The binder covers a largely helical surface of a DUF1476 domain-containing protein from an unclassified Bradyrhizobium, where aromatic and aliphatic side chains lie among charged ones. It is a nanobody of 115 residues, with binding loops CDR1, CDR2 and CDR3. Every structure described here, and every conclusion about binding, comes from computation rather than measurement.

Target sequence: MTTFDKREEAFEKKFALEADLKFKAEARGNRLFALWAAEQLGLTGDAAVAYAKEQLAAVFAEGGETAVIRKITGDFAAKGLNFTPDNIRIRWREFFAEALAQLKTGG

Starting nanobody: EVQLVESGGGLVQAGESLRLSCAASGSISSYLLVGWYRQPPGKQREGVAAINGDDLTVYAESVKGRFAISKANAKNTVYLQMNSLRPEDTAVYYCKVQGFSLGYWGQGTQVTVSS

Residues are numbered sequentially along each chain, not by an antibody scheme. All replacements are in the binder, and each variant is compared with the baseline, the best design up to that point. Initially, the binder's Leu33, Tyr37, Ala50 and Val58 gather around target Phe60, its Val2, Val97, Leu102 and Tyr104 meet target Phe23, and its Phe100 lies against target Glu26, Glu65 and Trp92.

The first variant combines I28V and L32K in CDR1. Ile28 makes no consistent contact with the target, while Leu32 rests against target Asn30 and Val59. The pair is predicted to weaken binding greatly, and the complex can no longer be modelled with confidence. A charge forced against the nonpolar Val59 is a plausible cause, although I28V may contribute.

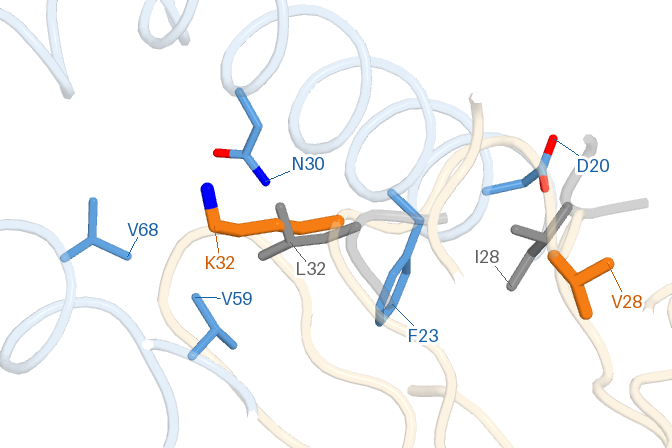
L32K and I28V near target Phe23, Asn30 and Val59, with old side chains in gray, new ones in orange and target residues in blue. Only one of the repeated predictions is pictured each time, with dashes for its possible hydrogen bonds; the text goes by what most predictions agree on, which may be fewer bonds.

I51M replaces a CDR2 residue that has no lasting contact with the target. Predicted binding is essentially unchanged, and the baseline stands. Met51 only grazes target Leu56, apparently too lightly to matter.

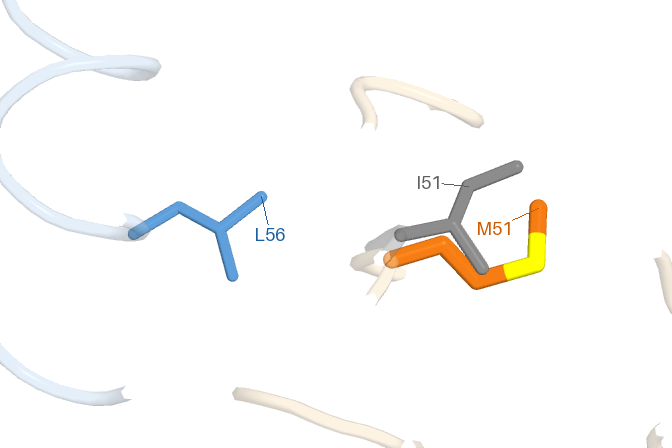
I51M beside target Leu56.

Y59F alters a CDR2 residue that brushes target Phe60, and the accompanying L102M alters a CDR3 residue lying on target Phe23. In silico, this variant performs on a par with the baseline and is not retained. Both new side chains repeat the old contacts, as is reasonable for such conservative replacements.

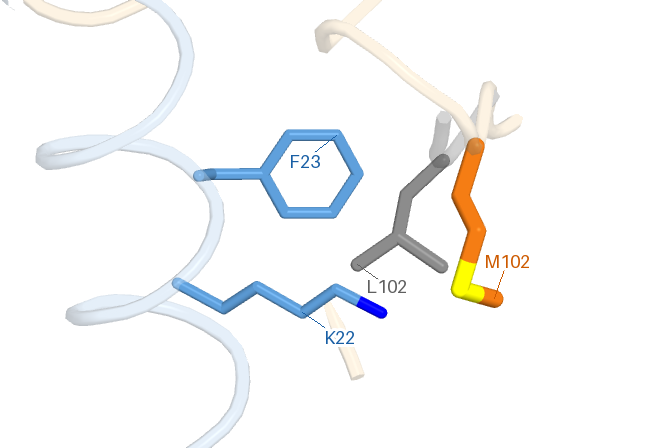
L102M with target Lys22 and Phe23.

S29D and L32M come together in CDR1, where Ser29 is not engaged with the target and Leu32 meets target Asn30 and Val59. This variant is predicted to bind better and becomes the baseline. Asp29 finds no consistent partner, and Met32 keeps only the Asn30 contact. Elsewhere, binder Gln98 reaches target Gly63, while binder Ser101 loses a hydrogen bond to target Glu26. These contacts do not explain the gain, and neither replacement can be credited separately.

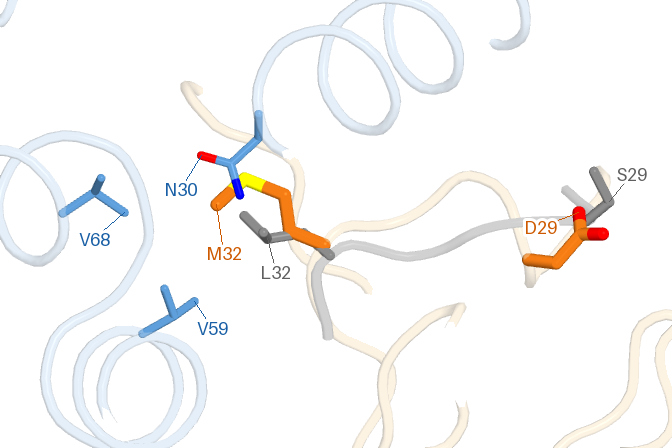
L32M and S29D, with target Asn30, Val59 and Val68.

In CDR3, F100L is paired with S101F. Phe100 contacts target Glu26, Glu65, Val68 and Trp92 and makes backbone hydrogen bonds to both glutamates, while Ser101 skims target Lys22, Glu26 and Glu65. The combination is expected to reduce affinity and is dropped. Leu100 meets target Phe33, Val68 and Trp92, and Phe101 meets target Ile69, Arg89 and Trp92, but the backbone bonds disappear. The added nonpolar contact probably fails to compensate for those anchors.

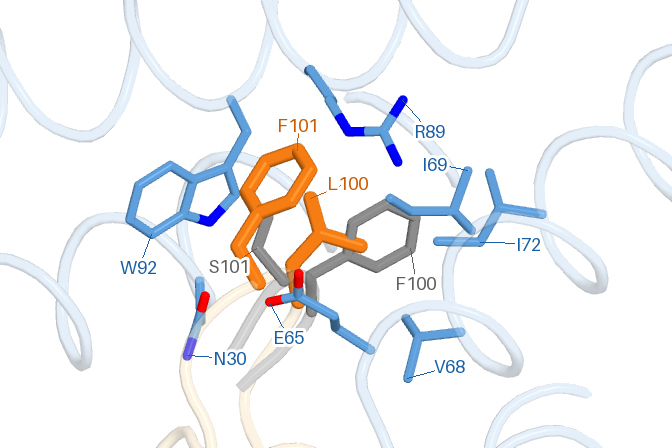
F100L and S101F near target Glu65, Val68, Ile69 and Trp92, with the old binder superimposed on the new pose.

S30G and Y31F change neighbouring CDR1 residues, which touch target Lys24 and Phe23, respectively. The variant outperforms the baseline in silico, and both replacements are carried forward. Gly30 lies lightly against target Ala27, Asn30 and Arg31, while Phe31 spans target Phe23, Glu26 and Ala27. Binder Met32 also gains target Val68. A flexible glycine and a ring without its hydroxyl may together let the loop settle closer to the helix.

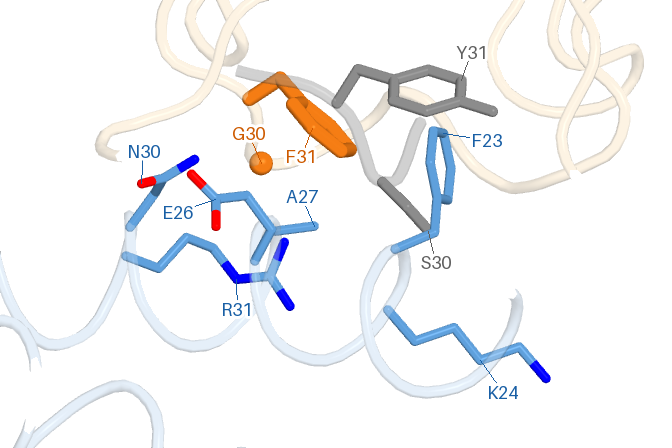
Y31F and S30G along target Phe23, Lys24, Glu26 and Ala27.

Another variant joins V58I to S101F. Val58, in CDR2, contacts target Lys53, Leu56, Ala57 and Phe60, and Ser101 now hydrogen-bonds to target Glu26 and Trp92. These replacements are predicted to weaken binding and are set aside. Ile58 loses Lys53. Phe101 keeps a backbone bond to Glu26 and lies against target Glu65, Trp92 and Arg93, but cannot make the serine's side-chain bonds. Both variants containing S101F fall behind, which suggests a preference for a small polar residue, though neither isolates it.

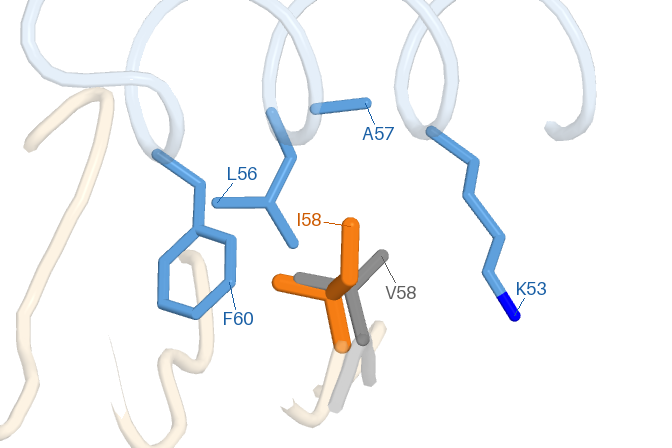
V58I with target Lys53, Leu56, Ala57 and Phe60.

F31K and F100I replace two aromatic residues. Phe31 covers target Phe23, Glu26 and Ala27. Phe100 sits among target Phe33, Glu65, Val68, Ile69, Ile88 and Trp92, its backbone bonded to target Glu26 and Asn30. The variant underperforms severely in silico and is rejected. No reliable bound arrangement emerges. Lysine probably suits the Phe23 patch poorly, and isoleucine may underfill the hydrophobic pocket, but their effects cannot be separated.

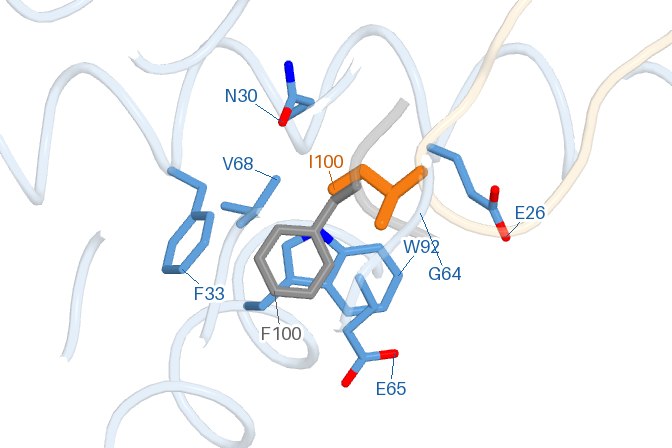
F100I with target Phe33, Glu65, Val68 and Trp92.

G99S and L102E both fall in CDR3. Gly99 lightly touches target Glu26 and Asn30, while Leu102 lies against target Lys22 and Glu26, with a backbone bond to the latter. Affinity is expected to stay about the same, so the baseline is kept. Ser99 hydrogen-bonds to Glu26, and Glu102 forms a salt bridge with Lys22. However, Glu102 also sits near the like-charged Glu26, and binder Phe100 and Ser101 lose their backbone bonds to that residue. Gains and losses appear to cancel.

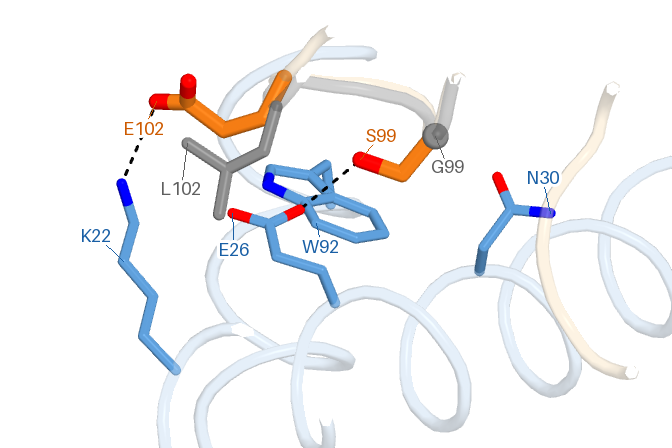
L102E and G99S near target Lys22, Glu26 and Asn30.

D29L is tested with L33E in CDR1. Asp29 has marginal contact with target Ala27 and Arg31, whereas Leu33 nestles against target Leu56, Val59 and Phe60. This variant is predicted to bind far worse and is discarded. Leu29 engages nothing consistently, Glu33 retains only Leu56, and binder Phe31 slips off target Phe23 and Glu26. The cost of placing a carboxylate on a hydrophobic patch is the likeliest explanation, though D29L may add to it.

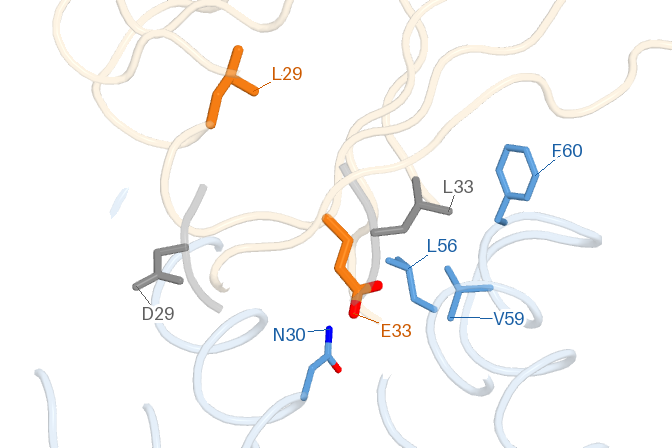
L33E and D29L, with target Leu56, Val59 and Phe60.

The single replacement Q98L changes a CDR3 residue resting on target Val59. It is expected to reduce affinity and is not adopted. Leu98 preserves that contact, and binder Asp54 gains a salt bridge with target Arg31, but binder Phe100 loses its backbone bond to target Asn30 and its contact with target Ile88. The leucine may therefore disturb the seating of the loop.

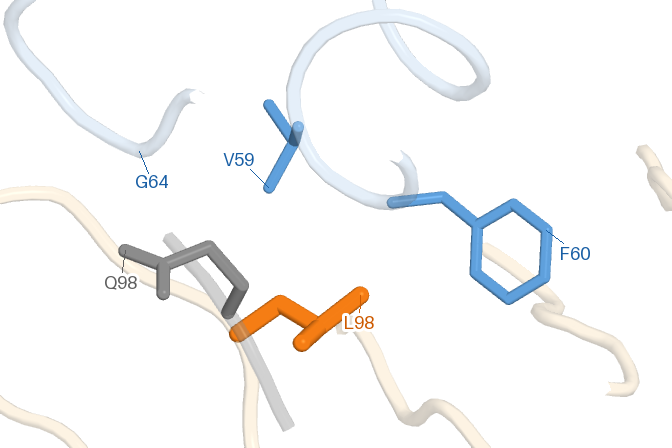
Q98L beside target Val59, Phe60 and Gly64.

G26N adds a side chain in CDR1, where Gly26 only brushes target Phe23. The replacement is predicted to strengthen binding and joins the baseline. Asn26 lies against Phe23 and hydrogen-bonds to target Asp20, while binder Glu1 reaches target Ala16. The small amide seems well suited to this edge of the site, where an aromatic ring adjoins an acidic residue.

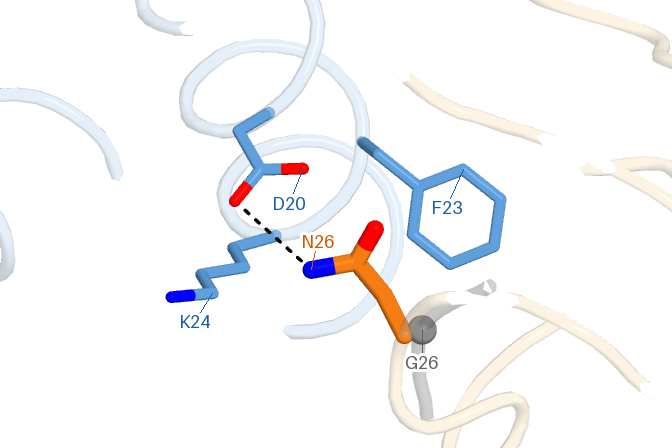
G26N with target Asp20, Phe23 and Lys24.

D29R is combined with A50F. In the current baseline, Asp29 forms a salt bridge with target Arg31, and Ala50 of CDR2 touches target Phe60. The variant underperforms by a wide margin in silico, leaving the baseline in place. Arg29 has no consistent partner, and Phe50 contacts target Leu56 and Phe60, while CDR3 loses contacts with target Val59, Ile88 and Trp92. Charge reversal near Arg31 and crowding by the new ring could each be responsible.

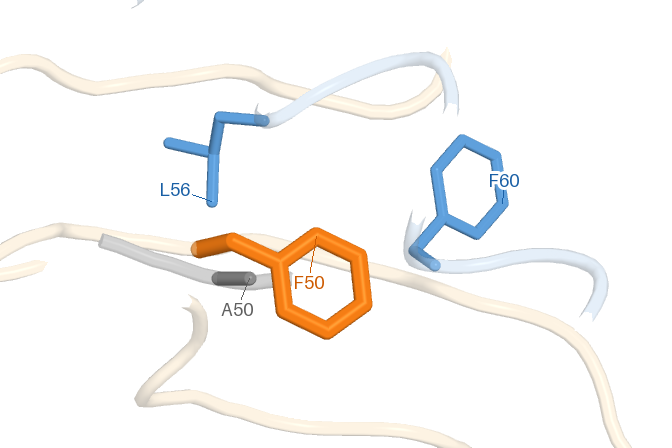
A50F against target Leu56 and Phe60.

G99Q enlarges the CDR3 glycine that skims target Glu26 and Asn30. The resulting design is predicted to bind worse and is not kept. Gln99 contacts Glu26 and hydrogen-bonds to Asn30, but binder Phe31 loses target Glu26 and Ala27. Since serine was tolerated here alongside L102E, the longer glutamine probably competes with Phe31 for space.

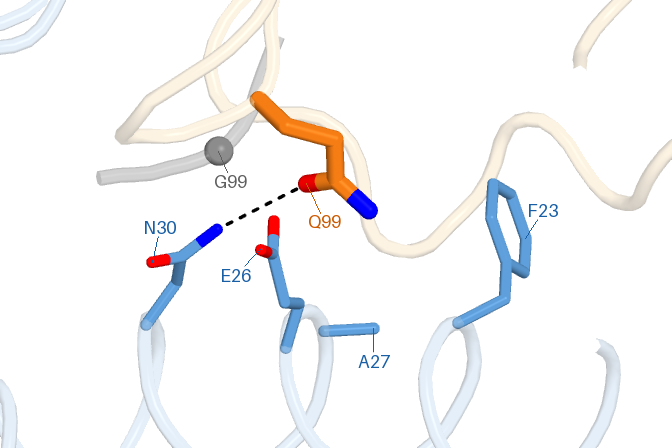
G99Q with target Glu26, Ala27 and Asn30.

G30T and L33F both add bulk to CDR1. Gly30 grazes target Ala27, Asn30 and Arg31, and Leu33 contacts target Leu56, Val59 and Phe60. A large reduction in affinity is expected, and neither is retained. Phe33 keeps the leucine's partners, but Thr30 lies against target Phe23 and Lys24, and binder Phe31 again loses target Glu26 and Ala27. The branched threonine may displace the loop, although the larger ring at position 33 could also push it aside.

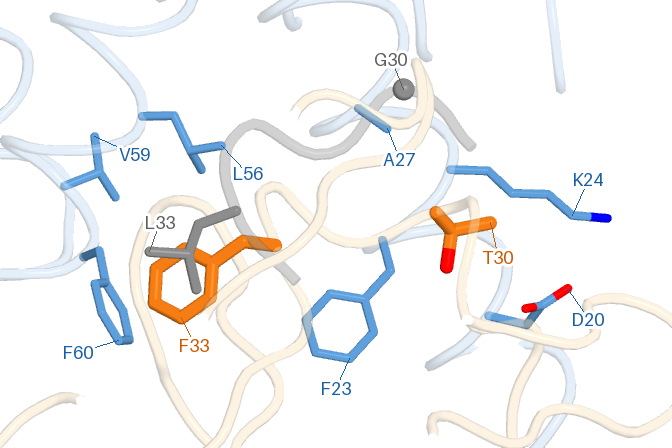
L33F and G30T, with target Phe23, Lys24, Leu56, Val59 and Phe60.

M32L restores the original residue at a position where methionine now touches target Val68. Predicted binding shows no clear change, so Met32 stays. Leu32 contacts target Asn30 and Val68. Either nonpolar side chain seems adequate, hinting that the earlier gain from S29D with L32M did not depend on methionine, though the surrounding loop has since changed.

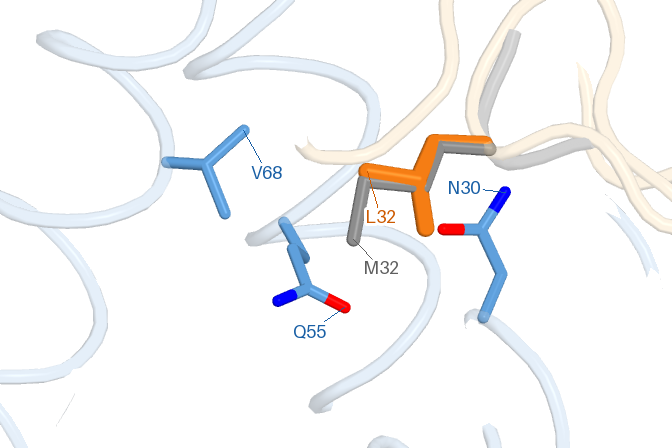
M32L near target Asn30, Gln55 and Val68.

L56G in CDR2 is paired with L102R in CDR3. Binder Leu56 contacts target Val49, Ala52 and Lys53, while Leu102 contacts target Lys22 and Glu26. Together they are expected to enhance affinity, and both enter the baseline. Gly56 merely brushes the target's Leu56. Arg102 keeps the backbone bond to Glu26, adds a salt bridge with it and reaches target Phe96, and binder Met32 gains target Asn30 and Val59. Charge pairing with Glu26 is an attractive explanation, but removing the CDR2 side chain may also ease the fit.

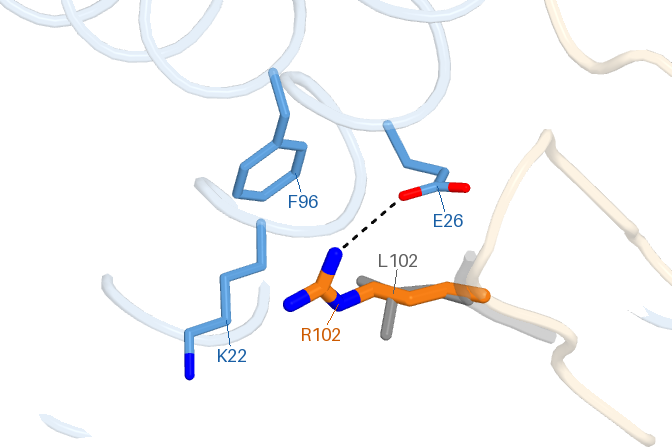
L102R with target Lys22, Glu26 and Phe96.

This design, carrying G26N, S29D, S30G, Y31F, L32M, L56G and L102R, is the best overall. Its interface is modelled with confidence, and it is predicted to bind far better than the starting nanobody.

Final nanobody: EVQLVESGGGLVQAGESLRLSCAASNSIDGFMLVGWYRQPPGKQREGVAAINGDDGTVYAESVKGRFAISKANAKNTVYLQMNSLRPEDTAVYYCKVQGFSRGYWGQGTQVTVSS

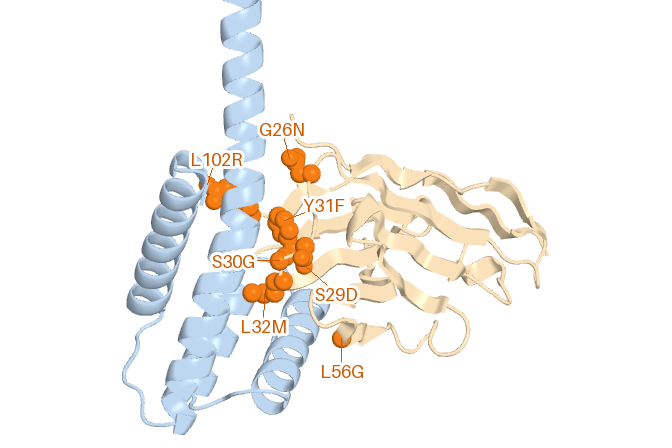
The final complex, with the target in pale blue, the binder in pale orange and side chains that differ from the start as orange spheres.

The predictions favor a binder that covers three hydrophobic regions of this target. Target Phe23 is met by the binder's Phe31, Val2, Val97 and Tyr104, with Asn26 at the edge. Target Leu56, Val59 and Phe60 suit modestly sized nonpolar residues such as binder Leu33, Ala50 and Val58, with methionine or leucine at position 32. The pocket lined by target Phe33, Val68, Ile69, Ile88 and Trp92 appears to prefer the aromatic Phe100.

Among polar contacts, the models favor backbone hydrogen bonds from CDR3 to target Glu26, supported by the binder's Ser101 and Arg102, along with Gln98 beside target Val59 and Asp29 near target Arg31. They disfavor leucine at binder position 98, charges at 31 to 33, and added bulk at 30, 33, 50, 99 and 101, although most of these were tested only in pairs. Extra contacts tend not to help when they unseat Phe31 or Phe100.